The target is a Glyoxalase/Bleomycin resistance protein/Dioxygenase superfamily protein from Bacteroidota.

Target sequence: MTINHLNLVVPDVSKAATFFETYFNFHCDIVKGDNQIAVLTNKEKFSLVIMGSKTGDINYPAAFHTGFILDSPEAVDALHKKLADGNISVPEVPKKIRNSYGFYFYFDNLFIEVGHYLN

Starting nanobody, numbered sequentially: QWQLVESGGGLVQAGGSLRLSCTASGFTSTIFRMGWYRQTAGNEREWVAFINSTGFKTYADSVKGRFTISRDNAKNTVYLQMNSLKPEDTAVYYCATILSDSPFAEDYWGQGTPVTVSS

Structure prediction before any mutation:
């Protein structure tokens, strides 16, 4: 078995759902609780749940991040360009980071890695 | 070598204000977020406020509405405006940051600046 479900808590559920649909090949299947929860899936059947906070701001630990490992360095470059063209803040171009080629960026409170493993 | 230098701490009466600053220098990599923790004697450091590379801000519930974090990207400096200070805000305030070149995307810490709020 593998990890195939993730809940992320965000300040704006519809904004985050649109972001993952636009850039990461998710489809928003369900919106519940008057835009308090969105359930997204991708073609690999990974379930991404986007939840709003009811009580306050959300701060994940510094090292916490979610990663999207792509099939090639060219796919990494293409996604970086798509994000930049869509005015998503991507402060660095893709580069070699230990045994991977990729980049990190923030979307709202979410720290996100896009990479390709080099082996 | 890299440094985080805090300033602006001191003694203030309850209800008063202070402005902390933290300047990052000597970094060769991207600063993905900057912000503040605080620590009282015998306790763990607690999150106060962060601002990330998109300008997105998060606050601990205990300071929300009283503290404002801001960033001057040209100077690699983050500010914490602390208003309506309470004796409970007495602590050593530590600047913290995440770097893109960090092997583990961990927080790096300054030396701390003490703040004392008298009743």
């Amino acid at each position: 078995m593998t990890i195939n479900h993730l809940n992320l808590v965000v300040p704006d559920v519809s904004k985050a759902a649109t972001f993952f649909e636009t850039y990461f090949n998710f489809h928003c299947d369900i919106v519940k609780g008057d835009n308090q929860i969105a359930v997204l899936t991708n073609k690999e059947k990974f379930s991404l749940v986007i939840m709003g906070s009811k009580t306050g701001d959300i701060n994940y630990p510094a090292a916490f991040h979610t990663g999207f490992i792509l099939d090639s360095p060219e796919a990494v470059d293409a996604l970086h360009k798509k994000l930049a063209d869509g005015n998503i803040s991507v402060p660095e171009v893709p580069k070699k980071i230990r045994n991977s080629y990729g980049f990190y960026f923030y979307f709202d409170n979410l720290f996100i890695e896009v990479g390709h493993y080099l082996n | 070598q890299w440094q985080l230098v805090e300033s602006g701490g001191g003694l203030v009466q309850a209800g008063g204000s202070l402005r902390l600053s933290c300047t990052a220098s000597g970094f060769t990599s991207t600063i993905f977020r900057m912000g503040w923790y605080r620590q009282t004697a015998g306790n763990e450091r607690e999150w106060v406020a962060f601002i990330n590379s998109t300008g997105f801000k998060t606050y601990a519930d205990s300071v929300k509405g009283r503290f404002t974090i801001s960033r001057d990207n040209a100077k690699n400096t983050v500010y914490l405006q602390m208003n309506s200070l309470k004796p409970e805000d007495t602590a050593v305030y530590y600047c913290a940051t995440i770097l893109s070149d960090s092997p583990f995307a961990e927080d790096y810490w300054g030396q701390g600046t003490p703040v004392t709020v008298s009743s």

All structures and changes in binding described here are computed predictions, not laboratory measurements.

## Trial 1: R33Y+Y59Q

The starting design, our first reference, has no reliable placement on the target, so its contacts are unknown. R33Y removes a positive charge from CDR1, and Y59Q removes an aromatic ring from CDR2. In predicted binding, the variant underperforms the reference. It also docks uncertainly, leaving no contacts to explain the loss.

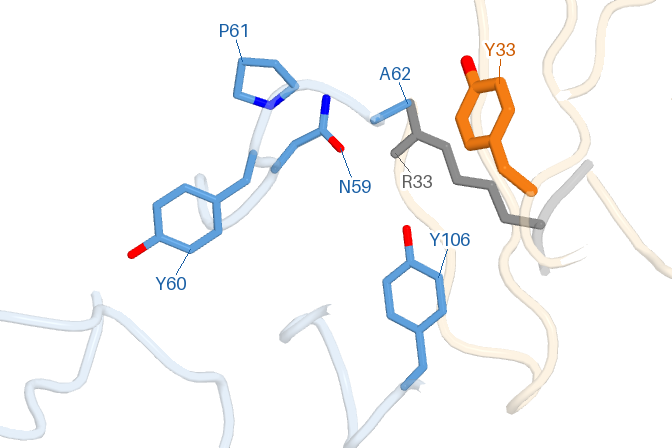
R33Y is shown near target N59, Y60 and A62, with the old side chain gray, the new one orange and target residues blue. These views use one predicted model apiece and draw its polar contacts as dashes; some don't hold up in repeat predictions, and the text doesn't count them.

## Trial 2: F32V

F32V replaces a CDR1 aromatic ring with a small branched side chain. Predicted affinity holds steady, and the reference is kept. The binder's placement remains unresolved.

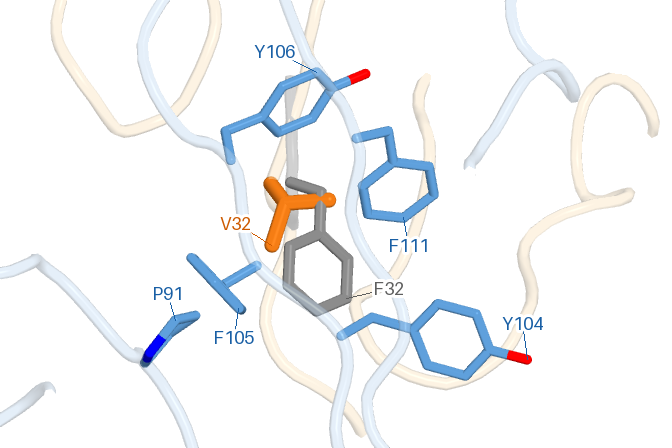
F32V is shown with target Y104, Y106 and F111.

## Trial 3: N52A+T54D

N52A+T54D removes an amide from CDR2 and adds a negative charge. The variant's computed affinity appears lower than that of the reference. Neither complex is well defined, and either substitution could be responsible.

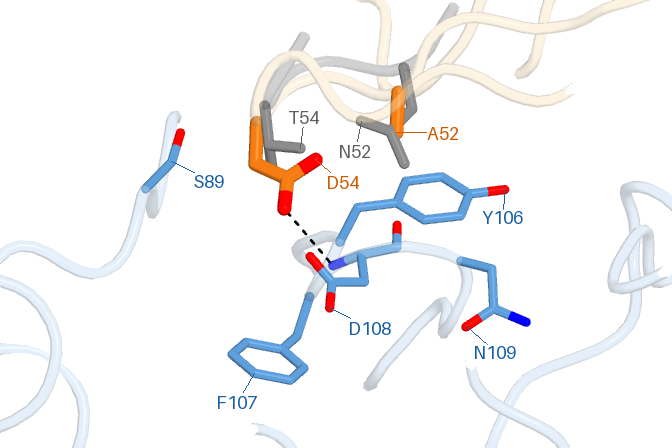
N52A and T54D appear beside target Y106, D108 and N109.

## Trial 4: T30Y+R33M

In CDR1, T30Y adds bulk while R33M exchanges arginine for an uncharged chain. Modelled engagement of the target wanes, again without a dependable structure. Both variants lacking binder R33 fare worse, which suggests that arginine is useful, although neither isolates it.

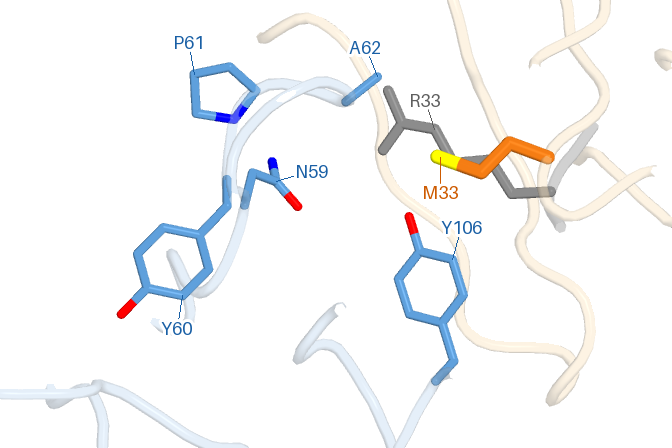
R33M is shown with target N59, Y60 and A62.

## Trial 5: F56M+D101P

F56M replaces a CDR2 ring with a flexible chain, and D101P replaces a CDR3 carboxylate with proline. The prediction flags the pair as probably looser than the reference. With docking still uncertain, the cause cannot be traced.

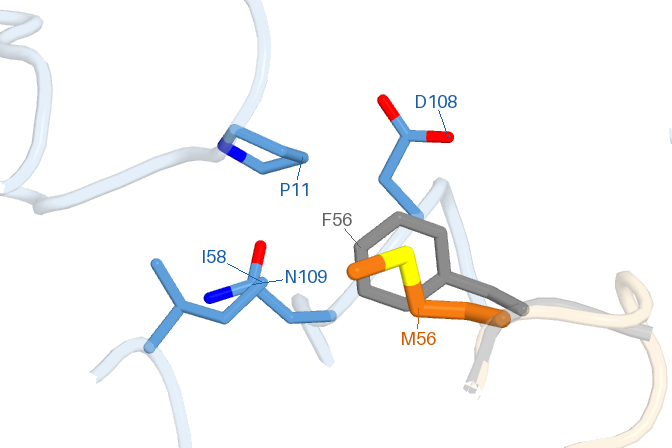
F56M appears among target P11, I58, D108 and N109.

## Trial 6: F50L+S102P

F50L shrinks a hydrophobic side chain in CDR2, and S102P puts proline into CDR3. The predicted strength of binding grows, and this variant becomes the reference.

The binder now adopts a credible pose, with its P102 resting against target Y104 and F111 and its L50 grazing target N59. Proline restricts the backbone and offers a nonpolar ring that suits aromatic neighbours. This may explain the gain, although L50 could share the credit.

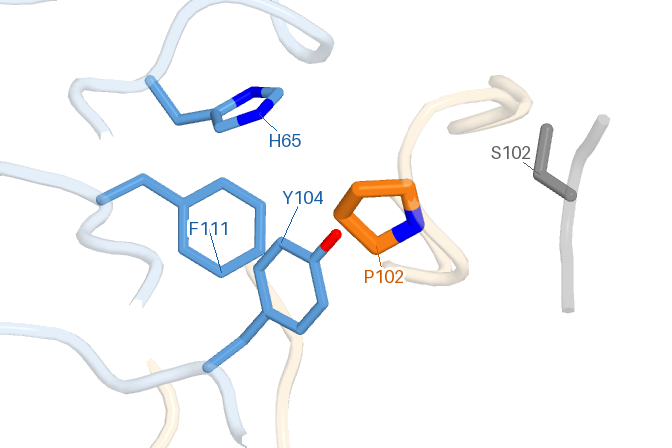
S102P is shown with target H65, Y104 and F111, with the old binder laid onto the new pose.

## Trial 7: L50H+F104H

L50H+F104H places histidine at two binder positions: L50, which brushes target N59, and F104, which lies against target R98. Predicted binding parallels that of the reference, which is retained.

Binder H50 forms a hydrogen bond to target N59, and H104 keeps the contact with target R98. The new bond may merely repay the cost of taking polar groups out of water, or the substitutions may offset each other.

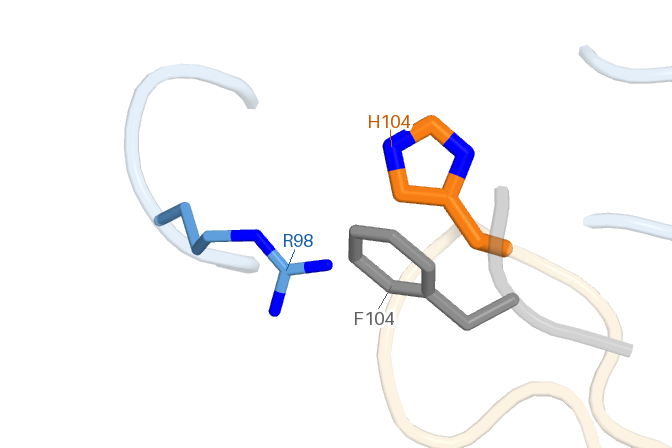
F104H is shown beside target R98.

## Trial 8: N52S

N52S shortens a CDR2 residue that contacts target Y106 and hydrogen-bonds to the backbone of target D108. Predicted affinity goes down sharply, and the binder can no longer be placed reliably. Serine is also polar, but probably lacks the reach and geometry to replace the amide.

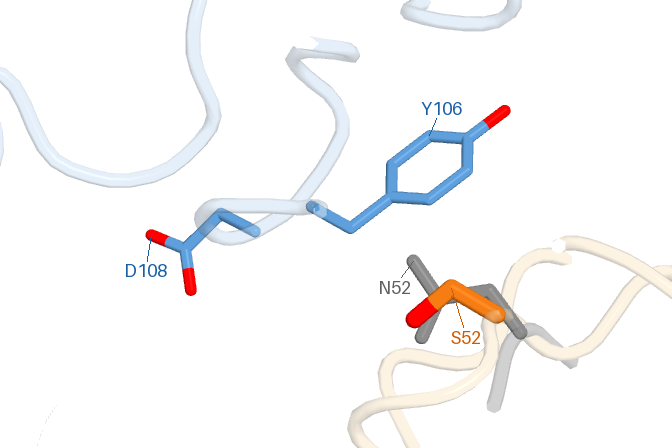
N52S appears with target Y106 and D108.

## Trial 9: T30Y+I31W

T30Y+I31W enlarges adjacent CDR1 residues. Binder T30 touches target P91 and hydrogen-bonds to E92, while binder I31 sits against target E92, Y104 and Y106. The variant's modelled affinity appears far lower than that of the reference. No dependable pose remains, perhaps because the large rings crowd a surface that smaller side chains already fit.

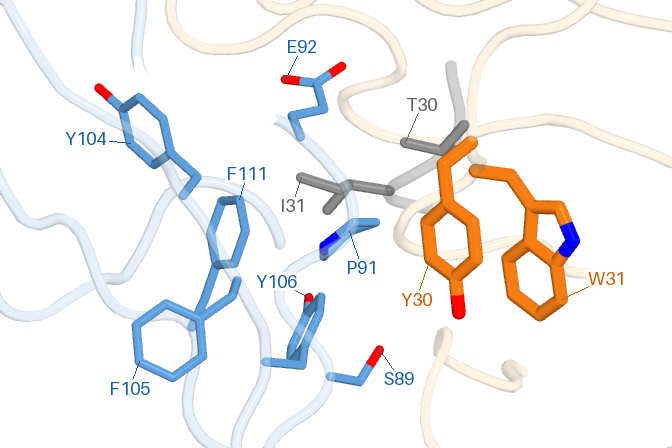
T30Y and I31W are shown with target P91, E92, Y104 and Y106.

## Trial 10: N52A+I98F

N52A removes the binder amide that meets target Y106 and D108, and I98F enlarges a CDR3 residue lying against target A62. Predicted engagement wanes greatly, and docking becomes uncertain. Given trial 8, losing the asparagine could be enough, so the phenylalanine's effect is unknown.

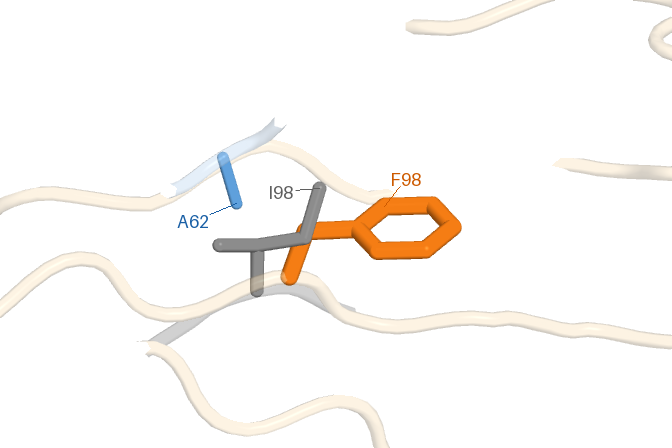
I98F is shown beside target A62.

## Trial 11: I31N+P102I

I31N makes the binder's contact with target E92, Y104 and Y106 polar, while P102I removes the ring facing target Y104 and F111. The pair is predicted to be probably looser than the reference. The pose becomes unreliable, possibly through poorer nonpolar packing, a more flexible CDR3, or both.

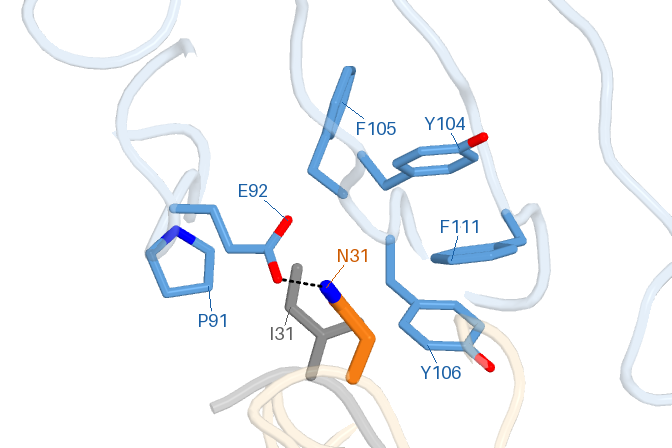
I31N appears with target E92, Y104 and Y106.

## Trial 12: S29G+I98S

S29G+I98S trims two binder residues: S29, which grazes target E92, and I98, which rests on target A62. The computed strength of binding grows, and both substitutions join the reference.

G29 still skims target E92, and S98 makes only slight contact with target A62. These contacts do not explain the gain, though less bulk or a freer backbone may let the loops settle better.

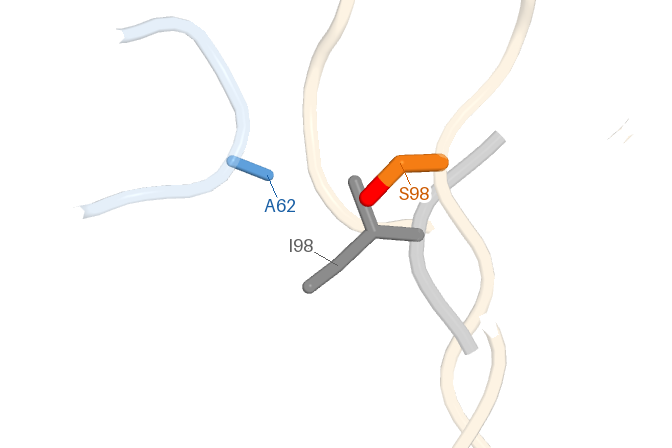
I98S is shown beside target A62.

## Trial 13: L50I+T58A

L50I+T58A alters two CDR2 residues that lie against target N59. Binder T58 also hydrogen-bonds to that residue and contacts target I58. In predicted binding, the variant underperforms the reference.

Both new side chains only brush target N59, and the hydrogen bond is gone. A reduced hold on this target loop is the likely cause.

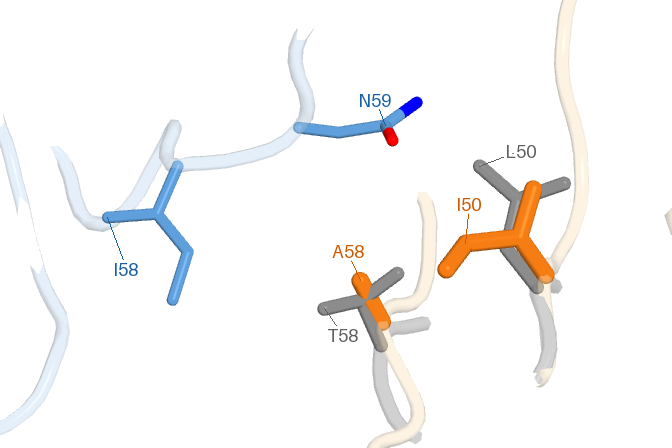
L50I and T58A appear with target I58 and N59.

## Trial 14: D101G

D101G removes the CDR3 carboxylate that forms a salt bridge with target R98. Predicted affinity goes down steeply.

G101 merely grazes target Y104 and F111. Binder P102 leaves those rings for target R98, and binder T30 loses its backbone hydrogen bond to target E92. The aspartate thus seems both to pair a charge and to keep the neighbouring proline in position.

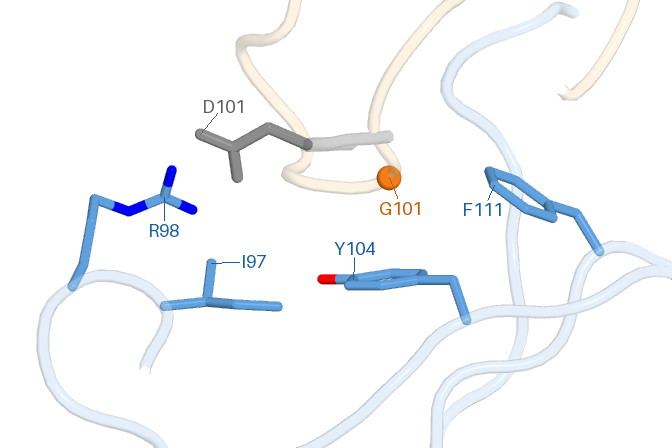
D101G is shown with target I97, R98, Y104 and F111.

## Trial 15: P102D

P102D puts a charge where the binder's proline nestles against target H65, Y104 and F111. The variant's computed affinity appears much lower than that of the reference.

D102 takes over the salt bridge to target R98 from binder D101. Binder P103 now meets target F111, and binder L50 loses its packing against target N59. The design apparently gives up a good fit to the aromatic patch only to exchange one salt bridge for another.

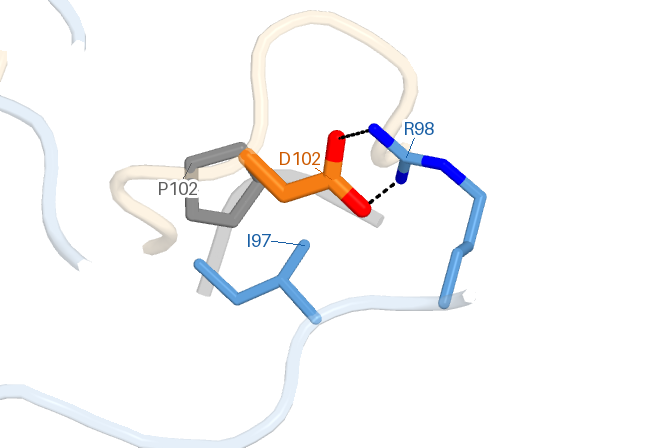
P102D is shown with target I97 and R98, with the old binder laid onto the new pose.

## Trial 16: T54V+T58Y

T54V+T58Y replaces two CDR2 threonines. T54 contacts target Y106, while T58 contacts target I58 and hydrogen-bonds to target N59. Modelled engagement wanes.

V54 stays against target Y106, and Y58 spreads across target I58, N59 and N109. However, target N59 loses both the hydrogen bond and its packing with binder L50. As in trial 13, disturbing this site may account for the decline.

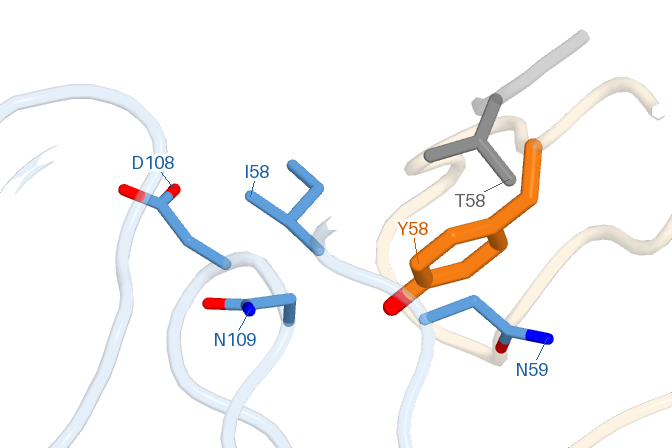
T58Y appears with target I58, N59, D108 and N109.

## Trial 17: T54A

T54A shrinks the binder side chain resting on target Y106. The prediction flags it as probably tighter than the reference, and it is carried forward.

A54 keeps that contact. Binder S53 gains a backbone hydrogen bond to target S89 and binder D101 meets target Y104, although binder T30 loses its backbone bond to target E92. The smaller residue plausibly lets CDR2 sit closer.

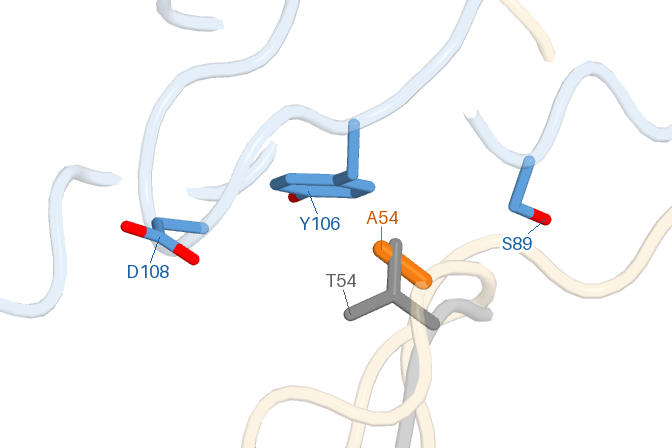
T54A is shown with target S89, Y106 and D108.

## What the target wants from a binder

The best design carries S29G+F50L+T54A+I98S+S102P. It has a confidently modelled interface and is predicted to bind far better than the start.

Its sequence: QWQLVESGGGLVQAGGSLRLSCTASGFTGTIFRMGWYRQTAGNEREWVALINSAGFKTYADSVKGRFTISRDNAKNTVYLQMNSLKPEDTAVYYCATSLSDPPFAEDYWGQGTPVTVSS

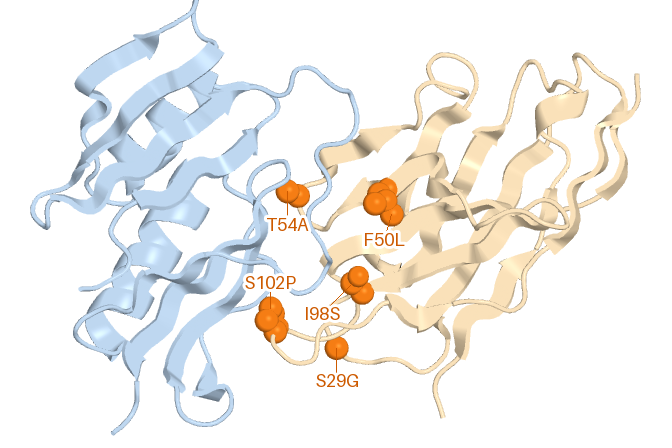
The whole complex is shown with the target pale blue, the binder pale orange and the side chains that differ from the start as orange spheres.

The predictions favor nonpolar packing on the target's aromatic strand residues. Binder P102 covers target Y104 and F111, a small A54 meets target Y106, and binder F32 touches all three.

Around this patch, they favor precisely placed polar groups. Single substitutions give the clearest support for binder D101, paired with target R98, and binder N52, bonded to the backbone of target D108. Paired substitutions suggest keeping binder T58 for target N59, binder T30 for target E92, and binder R33, which in this design bonds to the backbone of target Y60.

The predictions argue against shortening binder N52, removing the acid at 101 or adding one at 102. Less conclusively, they disfavor large aromatic side chains at binder positions 30, 31, 58 and 98. Here, trimming a side chain can improve predicted binding, while an added contact does not guarantee a gain.